# Nanobody substitutions against the periplasmic mercuric transport protein

Target, the periplasmic component of the mercuric transport protein from Betaproteobacteria: MRNILMIAATNLWVSVALAGAPQTVTLDVKNMYCDLCPVTVRKSLEHVPGVAEAKVDFAQKTATVKFDPDRATAAVLVKATTDAGFPSAVHK

Starting nanobody (VHH): QVQLVESGGGLVQAGGSLRLSCAASGFTGSPPLVAWYRQAPGKEREWVAAIIPIDDETKYADSVKGRFTISRDNAKNTVYLQMNSLKPEDTAVYYCYVPGYREYWGQGTQVTVSA

In silico complex, binder last:
């Protein structure tokens, strides 16, 4: 009860910076060797709650993800592509 | 040990049908993408169809749209290619393909469509 029902209360403890604005992160994505691999990578990211848009660049081997930072994190995005067989890391 | 084994190829008259199967084993969980490719004699290998297990979205090459249907049986870890209204130009070796940490190809199954 405490941890689950405190979700409404924890919305107040989350440093809700005036964000509402989505964040964008670029991932360097490994193992995209096939022409259809970008589709699977994009879908793995789109299934993460809070992702508004995922664009995969096959030539650059990158994924650019627009997401709600209150619902998703870069680490969750990296895990999503990695679990789909395409390890990734945040691009610097 | 990942293996892809195709079956269901054969000789069929134009206008006929075949169903190819791709049995996958050795994957941890569902494959990220399963595709069919084909290679006719003297031609480059070309993509035919794909299914993406995360949401079962299907995709087809223009040359086969409306004639071929890709599907899967998750319980058997098997992907099917139903080929209808076959034409002689569909004659090829058909390969099952899975990408990811490695590229995995099956051995191929011959489809021959006689006029």
């Amino acid at each position: 009860m405490r941890n689950i029902l405190m979700i409404a209360a924890t919305n107040l403890w989350v440093s809700v910076a005036l964000a509402g604005a989505p964040q964008t992160v670029t991932l360097d994505v490994k193992n995209m060797y096939c022409d259809l691999c970008p589709v699977t990578v994009r879908k793995s990211l789109e299934h993460v709650p809070g992702v508004a848009e995922a664009k995969v660049d096959f030539a650059q081997k990158t994924a650019t993800v627009k997401f709600d930072p209150d619902r998703a994190t870069a680490a969750v995005l990296v895990k999503a592509t990695t679990d789909a067989g395409f390890p990734s890391a945040v691009h610097k | 040990q990942v293996q892809l084994v195709e079956s269901g190829g054969g000789l069929v008259q134009a206008g006929g049908s075949l169903r190819l199967s791709c049995a996958a084993s050795g994957f941890t969980g569902s494959p990220p993408l399963v595709a069919w490719y084909r290679q006719a004699p003297g031609k480059e290998r070309e993509w035919v169809a794909a299914i993406i297990p995360i949401d079962d979205e299907t995709k087809y090459a223009d040359s086969v749209k409306g004639r071929f249907t890709i599907s899967r049986d998750n319980a058997k870890n098997t992907v099917y290619l139903q080929m209808n209204s076959l034409k002689p130009e569909d004659t090829a070796v058909y390969y099952c393909y899975v990408p990811g940490y490695r590229e995995y190809w099956g051995q191929g199954t011959q489809v021959t469509v006689s006029a």

The site combines a helical face of the target, including Leu36, Val39, Thr40, Lys43 and His47, with loops carrying Tyr33, Cys34 and Gly85 to Pro87. Initially, the nanobody's CDR1 lies against Leu36, Thr40 and Phe86, CDR2 surrounds Lys43, and CDR3 reaches the loops. Numbering is sequential along each chain, not by an antibody scheme.

All structures and binding changes here are computational predictions, not experimental observations. Each candidate is compared with the parent sequence, meaning the best design up to that point.

## L33Y

L33Y comes out behind in the prediction. The binder's Leu33, in CDR1, rests against target Leu36, and with tyrosine there the complex cannot be modelled reliably. A rigid, hydroxyl-bearing ring may fit this aliphatic patch poorly, so leucine stays.

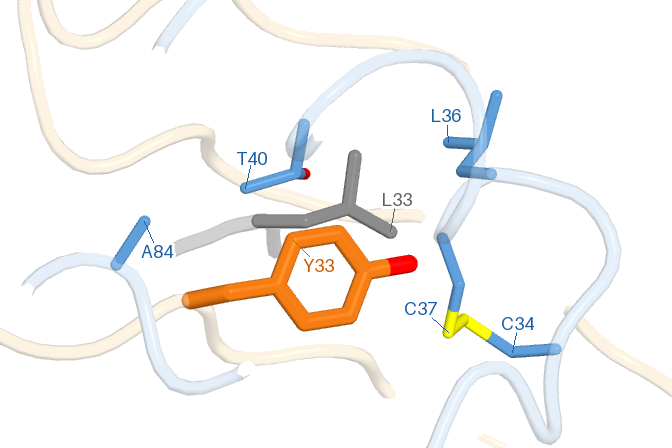
L33Y near target Leu36, Cys37 and Thr40, with the old side chain gray, the new one orange and target residues blue. Throughout, dashed lines are the polar contacts of just the one model drawn; the text follows the consensus of the predictions, so the two can differ.

## G100S

G100S is predicted to be beneficial and is carried forward. This CDR3 position only grazes the target, as glycine or as serine, but its neighbor Tyr101 gains a backbone hydrogen bond to target Asn31. Serine may help by limiting the loop's flexibility.

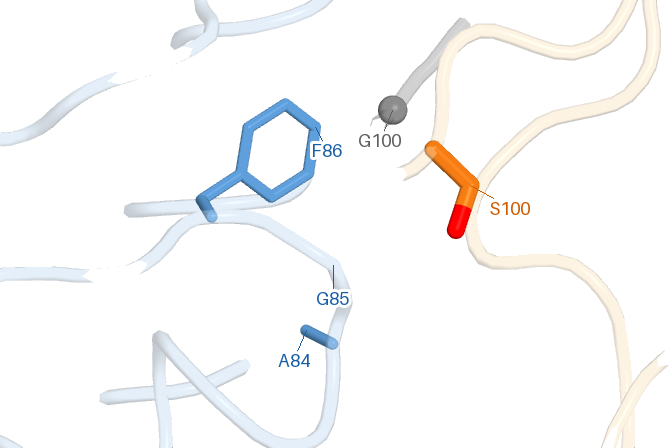
G100S beside target Ala84, Gly85 and Phe86.

## I54Y

I54Y gives a predicted gain and joins the parent sequence. In CDR2, Ile54 contacts target Lys43 and His47, and tyrosine adds Ser44, plausibly because its ring covers more of the helix. Binder Pro53 also settles against target Thr40, while binder Pro32 leaves Ala84.

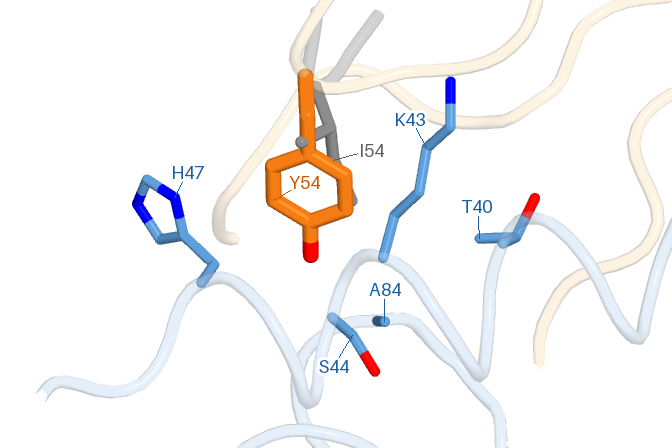
I54Y with target Thr40, Lys43, Ser44 and His47.

## Y54R + Y101W + R102S

This candidate comes out far behind in the prediction and is dropped. Binder Tyr54 had covered the helix, Tyr101 had hydrogen-bonded to target Asn31, Thr82 and Gly85, and Arg102 had brushed target Tyr33. None of their replacements holds a lasting contact. The nanobody shifts, bringing its framework Trp47 against target Cys34 and Asp35, and the loss cannot be assigned to any one substitution.

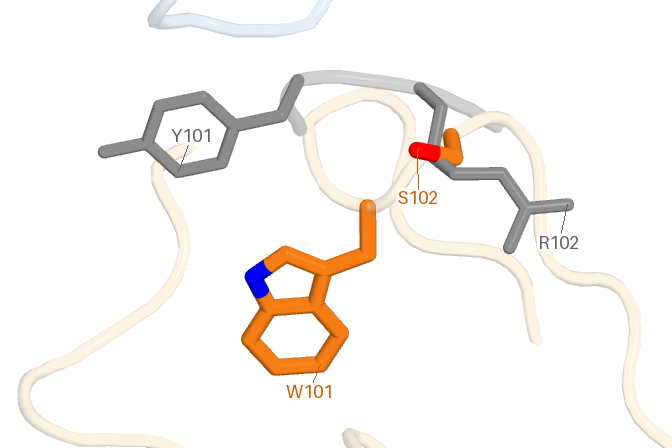
Y101W + R102S, with the old binder overlaid on the new pose and no target residue near enough to draw.

## Y54D

Y54D is expected to reduce affinity sharply and is not kept. Tyrosine's contacts with target Lys43, Ser44 and His47 give way to an uncertain binding mode. An acid near a lysine might look attractive, but binder Asp55 and Glu57 are already close by, so another negative charge may cost more than it returns.

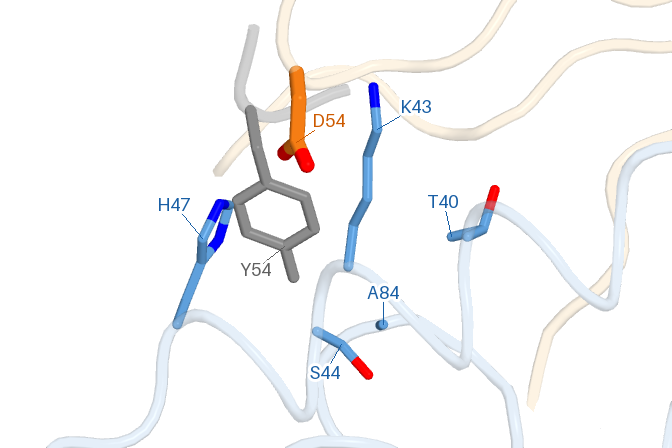
Y54D near target Lys43, Ser44 and His47.

## E103L

E103L is a large predicted loss, so glutamate remains. The binder's Glu103, in CDR3, lies against target Tyr33, whereas leucine finds no stable partner. Binder Leu33 picks up target Cys37, but that does not compensate. This edge of the interface may need a longer, polar side chain.

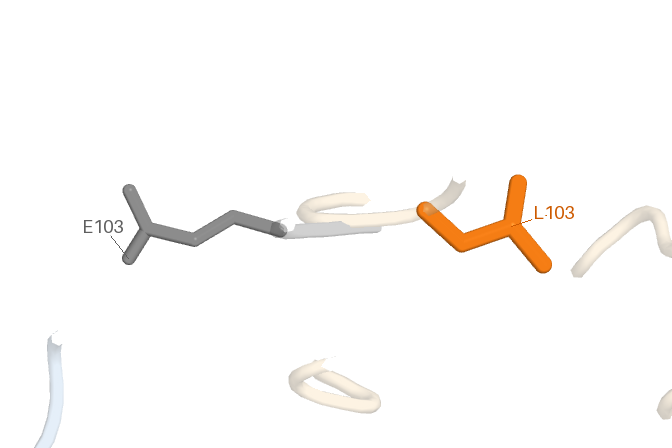
E103L, with the old binder overlaid on the new pose and no target residue within drawing range.

## Y101H

Y101H is predicted to be neutral, and the parent sequence is unchanged. Histidine gives up tyrosine's hydrogen bond to the target's Thr82 backbone and its packing against Gly85 and Pro87. It keeps the main-chain bonds to target Asn31 and Gly85, suggesting that the backbone matters more here than the ring.

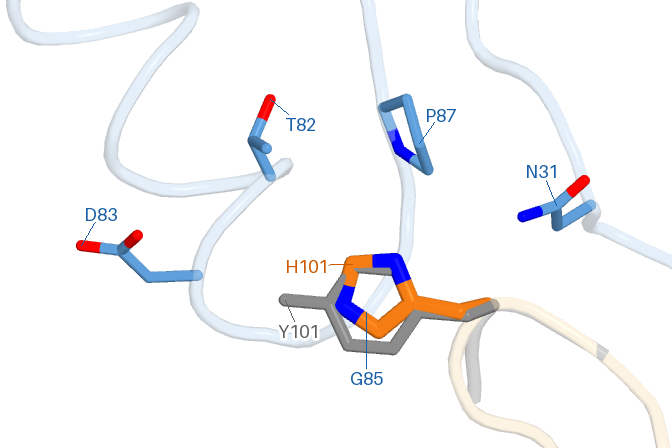
Y101H with target Asn31, Thr82, Gly85 and Pro87.

## P32K + P53W + S100N

These three together come out ahead in the prediction and are all adopted. In CDR1, Lys32 reaches target Ala84, where proline no longer had a dependable contact. In CDR2, Trp53 loses proline's contact with target Thr40, and in CDR3, Asn100 skims Ala84 and Gly85 as serine did. Binder Leu33 gains target Thr40, and binder Pro99 gains Phe86. The loops may sit better overall, but no single substitution can be credited.

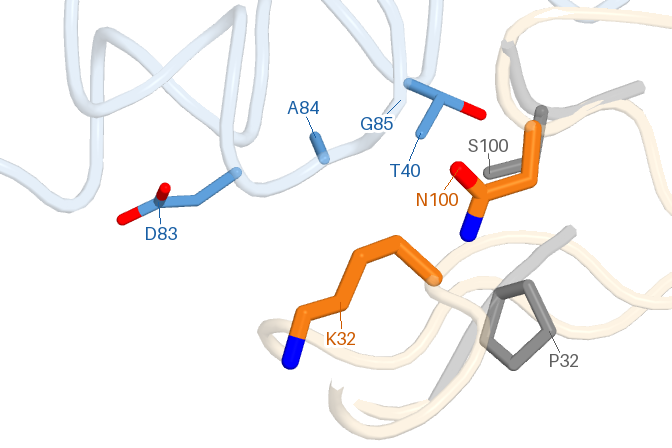
S100N and P32K near target Thr40, Asp83, Ala84 and Gly85.

## G29I + P31R + Y101G

This combination is expected to enhance affinity and becomes the parent sequence. In CDR1, position 29 stays out of contact, while Arg31 comes lightly against target Asp83 and Ala84, which proline did not. Of tyrosine's many interactions, binder Gly101 retains only the backbone bond to target Gly85.

Elsewhere, binder Lys32 gains a hydrogen bond to the target's Asp83 backbone, and binder Ile52 gains Leu36 packing and a backbone bond to Thr40. Binder Tyr54 comes away from target Lys43 and Ser44, and Asp55 stops packing against Lys43. The new bonds may outweigh the losses, though the substitutions' separate contributions are unknown.

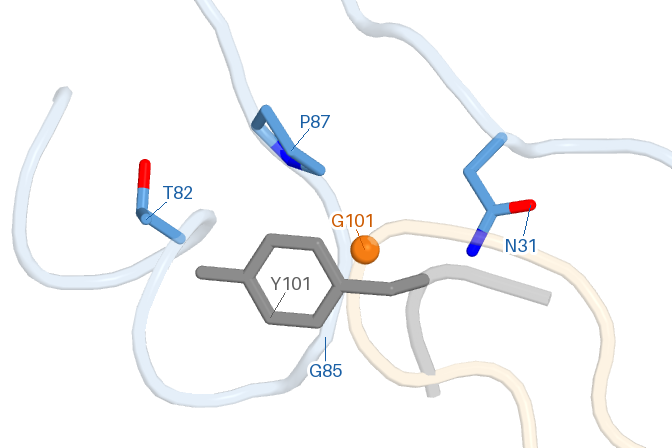
Y101G with target Asn31, Thr82, Gly85 and Pro87.

## I52L

I52L is about level by the score, so isoleucine stays. The binder's Ile52, in CDR2, spans target Leu36, Val39, Thr40 and Lys43. Leucine packs against only the first two but preserves the backbone bond to Thr40, which may be the essential part of the job.

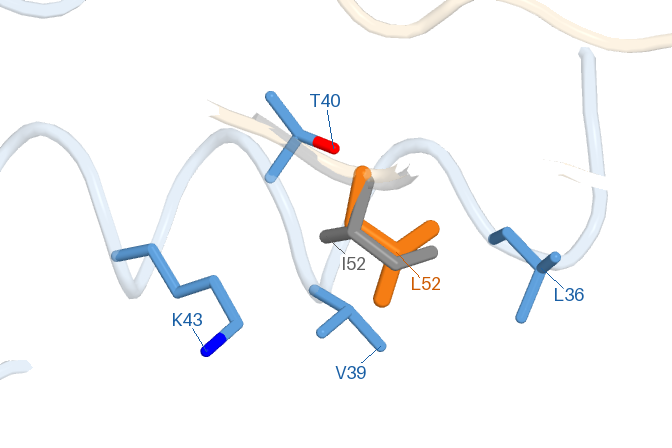
I52L against target Leu36, Val39, Thr40 and Lys43.

## L33M + Y97I + G101S

The result is far inferior by the score and is discarded. In the parent sequence, Leu33 contacts target Leu36 and Thr40, Tyr97 covers Cys34, and Gly101 bonds to Gly85. With all three changed, no trustworthy pose emerges, and it is unclear which is responsible.

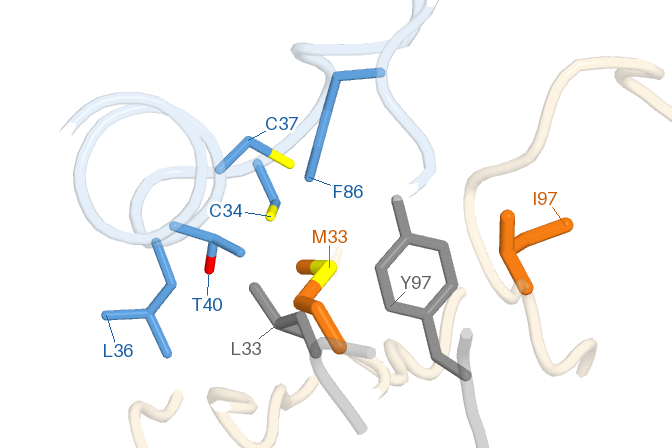
L33M and Y97I near target Cys34, Leu36, Cys37, Thr40 and Phe86.

## K32R

K32R is predicted to be strongly deleterious, and lysine is retained. Arginine preserves the positive charge and the hydrogen bond to the target's Asp83 backbone, and even adds packing against Ala84. The contacts do not explain this result.

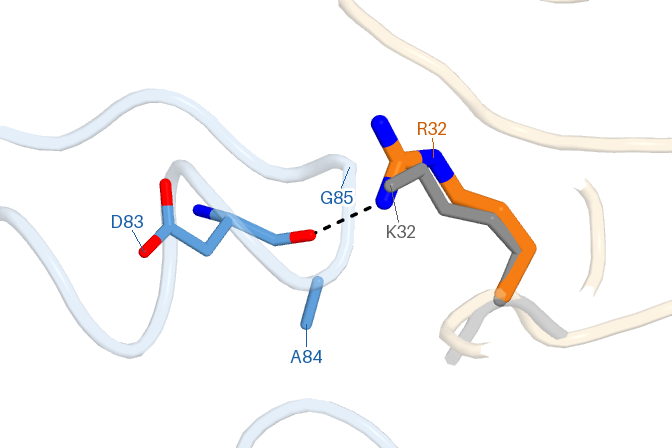
K32R beside target Asp83, Ala84 and Gly85.

## P99A

P99A falls far behind in the prediction and is set aside. Alanine touches target Phe86 just as the binder's Pro99 does, although the salt bridge between binder Asp55 and target Lys43 disappears. Proline's ring restricts the backbone, so its value may lie in holding CDR3 in shape.

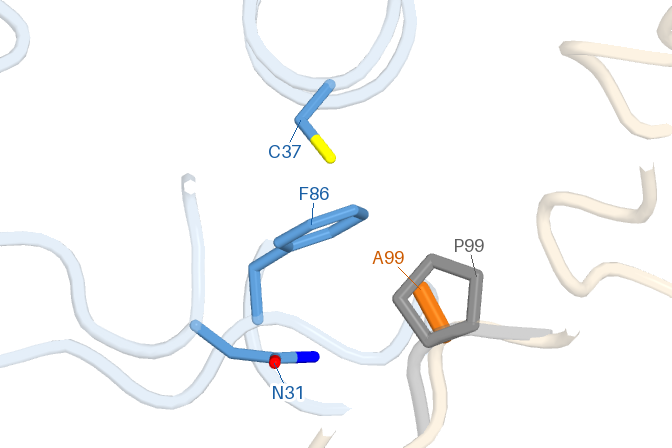
P99A with target Asn31, Cys37 and Phe86.

## N100D

N100D makes no appreciable predicted difference, and asparagine stays. Both residues make only glancing contact with target Asn31 and Gly85, which may be why the added charge matters so little.

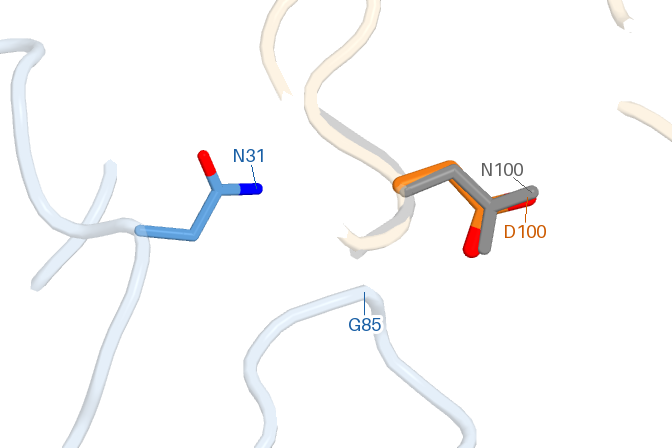
N100D near target Asn31 and Gly85.

## P99V

P99V is a predicted loss and is not adopted. Valine keeps the contact with target Phe86, but the surroundings rearrange. Binder Lys32 and Leu33 gain contacts, the backbone bond to target Asn31 passes from binder Arg102 to Gly101, and binder Ile52 and Asp55 lose interactions with Lys43. As with alanine, hydrophobic contact does not seem to replace proline's backbone constraint.

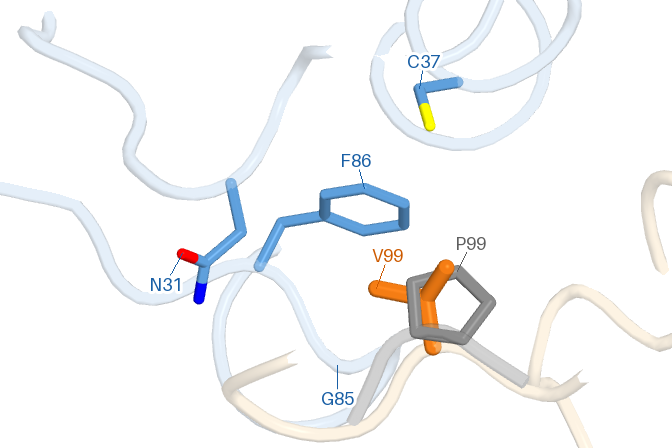
P99V with target Asn31, Cys37, Gly85 and Phe86.

## G101T

G101T is expected to reduce affinity greatly, so glycine remains. Threonine loses the backbone bond to target Gly85 and merely brushes Asn31 and Pro87. Tyrosine and histidine both supported that bond, so the problem is probably threonine's branching next to the backbone rather than size alone.

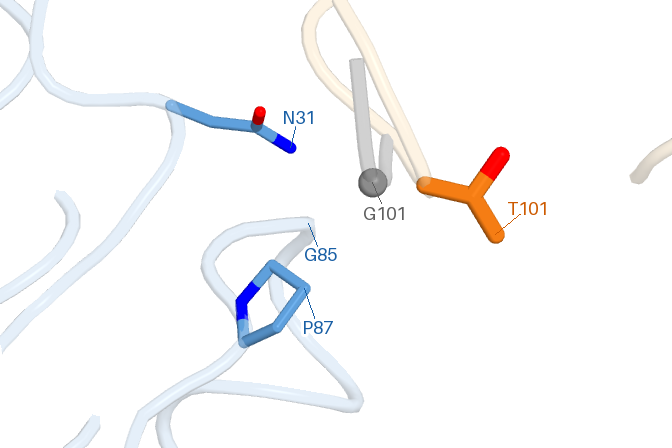
G101T near target Asn31, Gly85 and Pro87.

## N100Y

N100Y is inferior by the score and is left out. Tyrosine turns a light touch on target Gly85 into real packing, and binder Pro99 gains target Cys37, but binder Ile52 loses Leu36. A bulky ring may nudge the nanobody off a better fit, whereas smaller polar residues are accommodated.

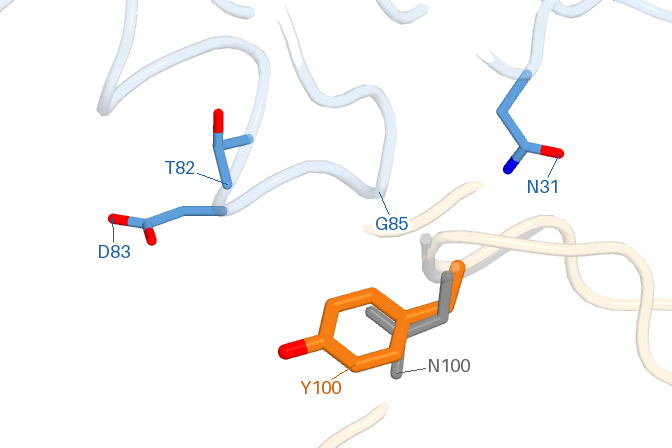
N100Y with target Asn31, Thr82, Asp83 and Gly85.

## Y54L

Y54L comes out ahead in the prediction and is kept. By this stage the binder's Tyr54 has no persistent target contact, and neither does leucine. Binder Leu33 gains target Cys37, while the salt bridge from binder Asp55 to Lys43 is lost. These contacts do not clearly account for the gain, though they show that the bridge is dispensable in this model.

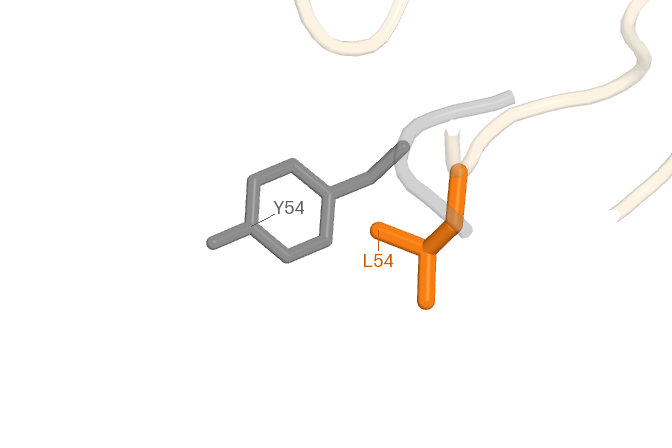
Y54L, with no target residue close enough to be shown.

## The resulting design

The best design overall is the Y54L candidate: QVQLVESGGGLVQAGGSLRLSCAASGFTISRKLVAWYRQAPGKEREWVAAIIWLDDETKYADSVKGRFTISRDNAKNTVYLQMNSLKPEDTAVYYCYVPNGREYWGQGTQVTVSA

Relative to the start, it carries G29I + P31R + P32K + P53W + I54L + G100N + Y101G. It is far ahead in the prediction, and its interface is modelled with confidence. Binder Trp53, which had no firm contact when introduced, now lies along target Thr40, Lys43 and Ser44.

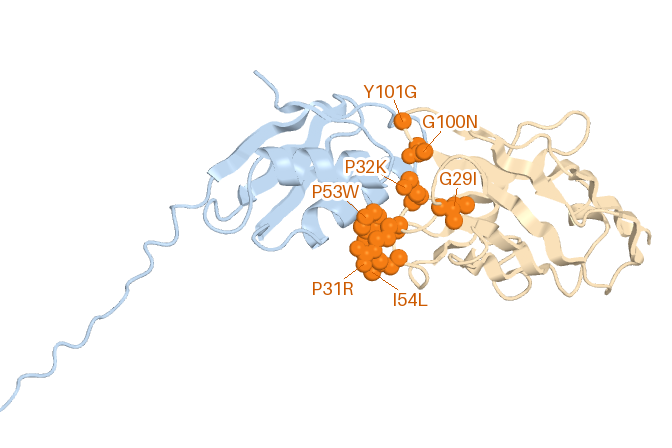
The whole final complex, with the target pale blue, the binder pale orange and side chains that differ from the start as orange spheres.

## What this target wants from a binder

On the target's helix, the predictions favor hydrophobic coverage from Leu36 to Ser44. The binder supplies it with Leu33, framework Trp47, Trp53 and either isoleucine or leucine at 52, while its Glu57 forms a salt bridge with target Lys43. Binder position 54 does best with an uncharged, fairly hydrophobic residue.

Around the target's loops, they favor backbone hydrogen bonds: binder Lys32 to the Asp83 backbone, Gly101 to Gly85, and Arg102 and Glu103 to Asn31. Binder Pro99 belongs against target Phe86 and Glu103 against Tyr33, with Tyr97 covering Cys34. Binder position 100 suits a small polar residue.

The binder changes they disfavor are tyrosine at 33 or 100, aspartate at 54, arginine at 32, alanine or valine at 99, threonine at 101 and leucine at 103. Several of these keep or add contacts, so extra contact alone is a poor guide to predicted affinity.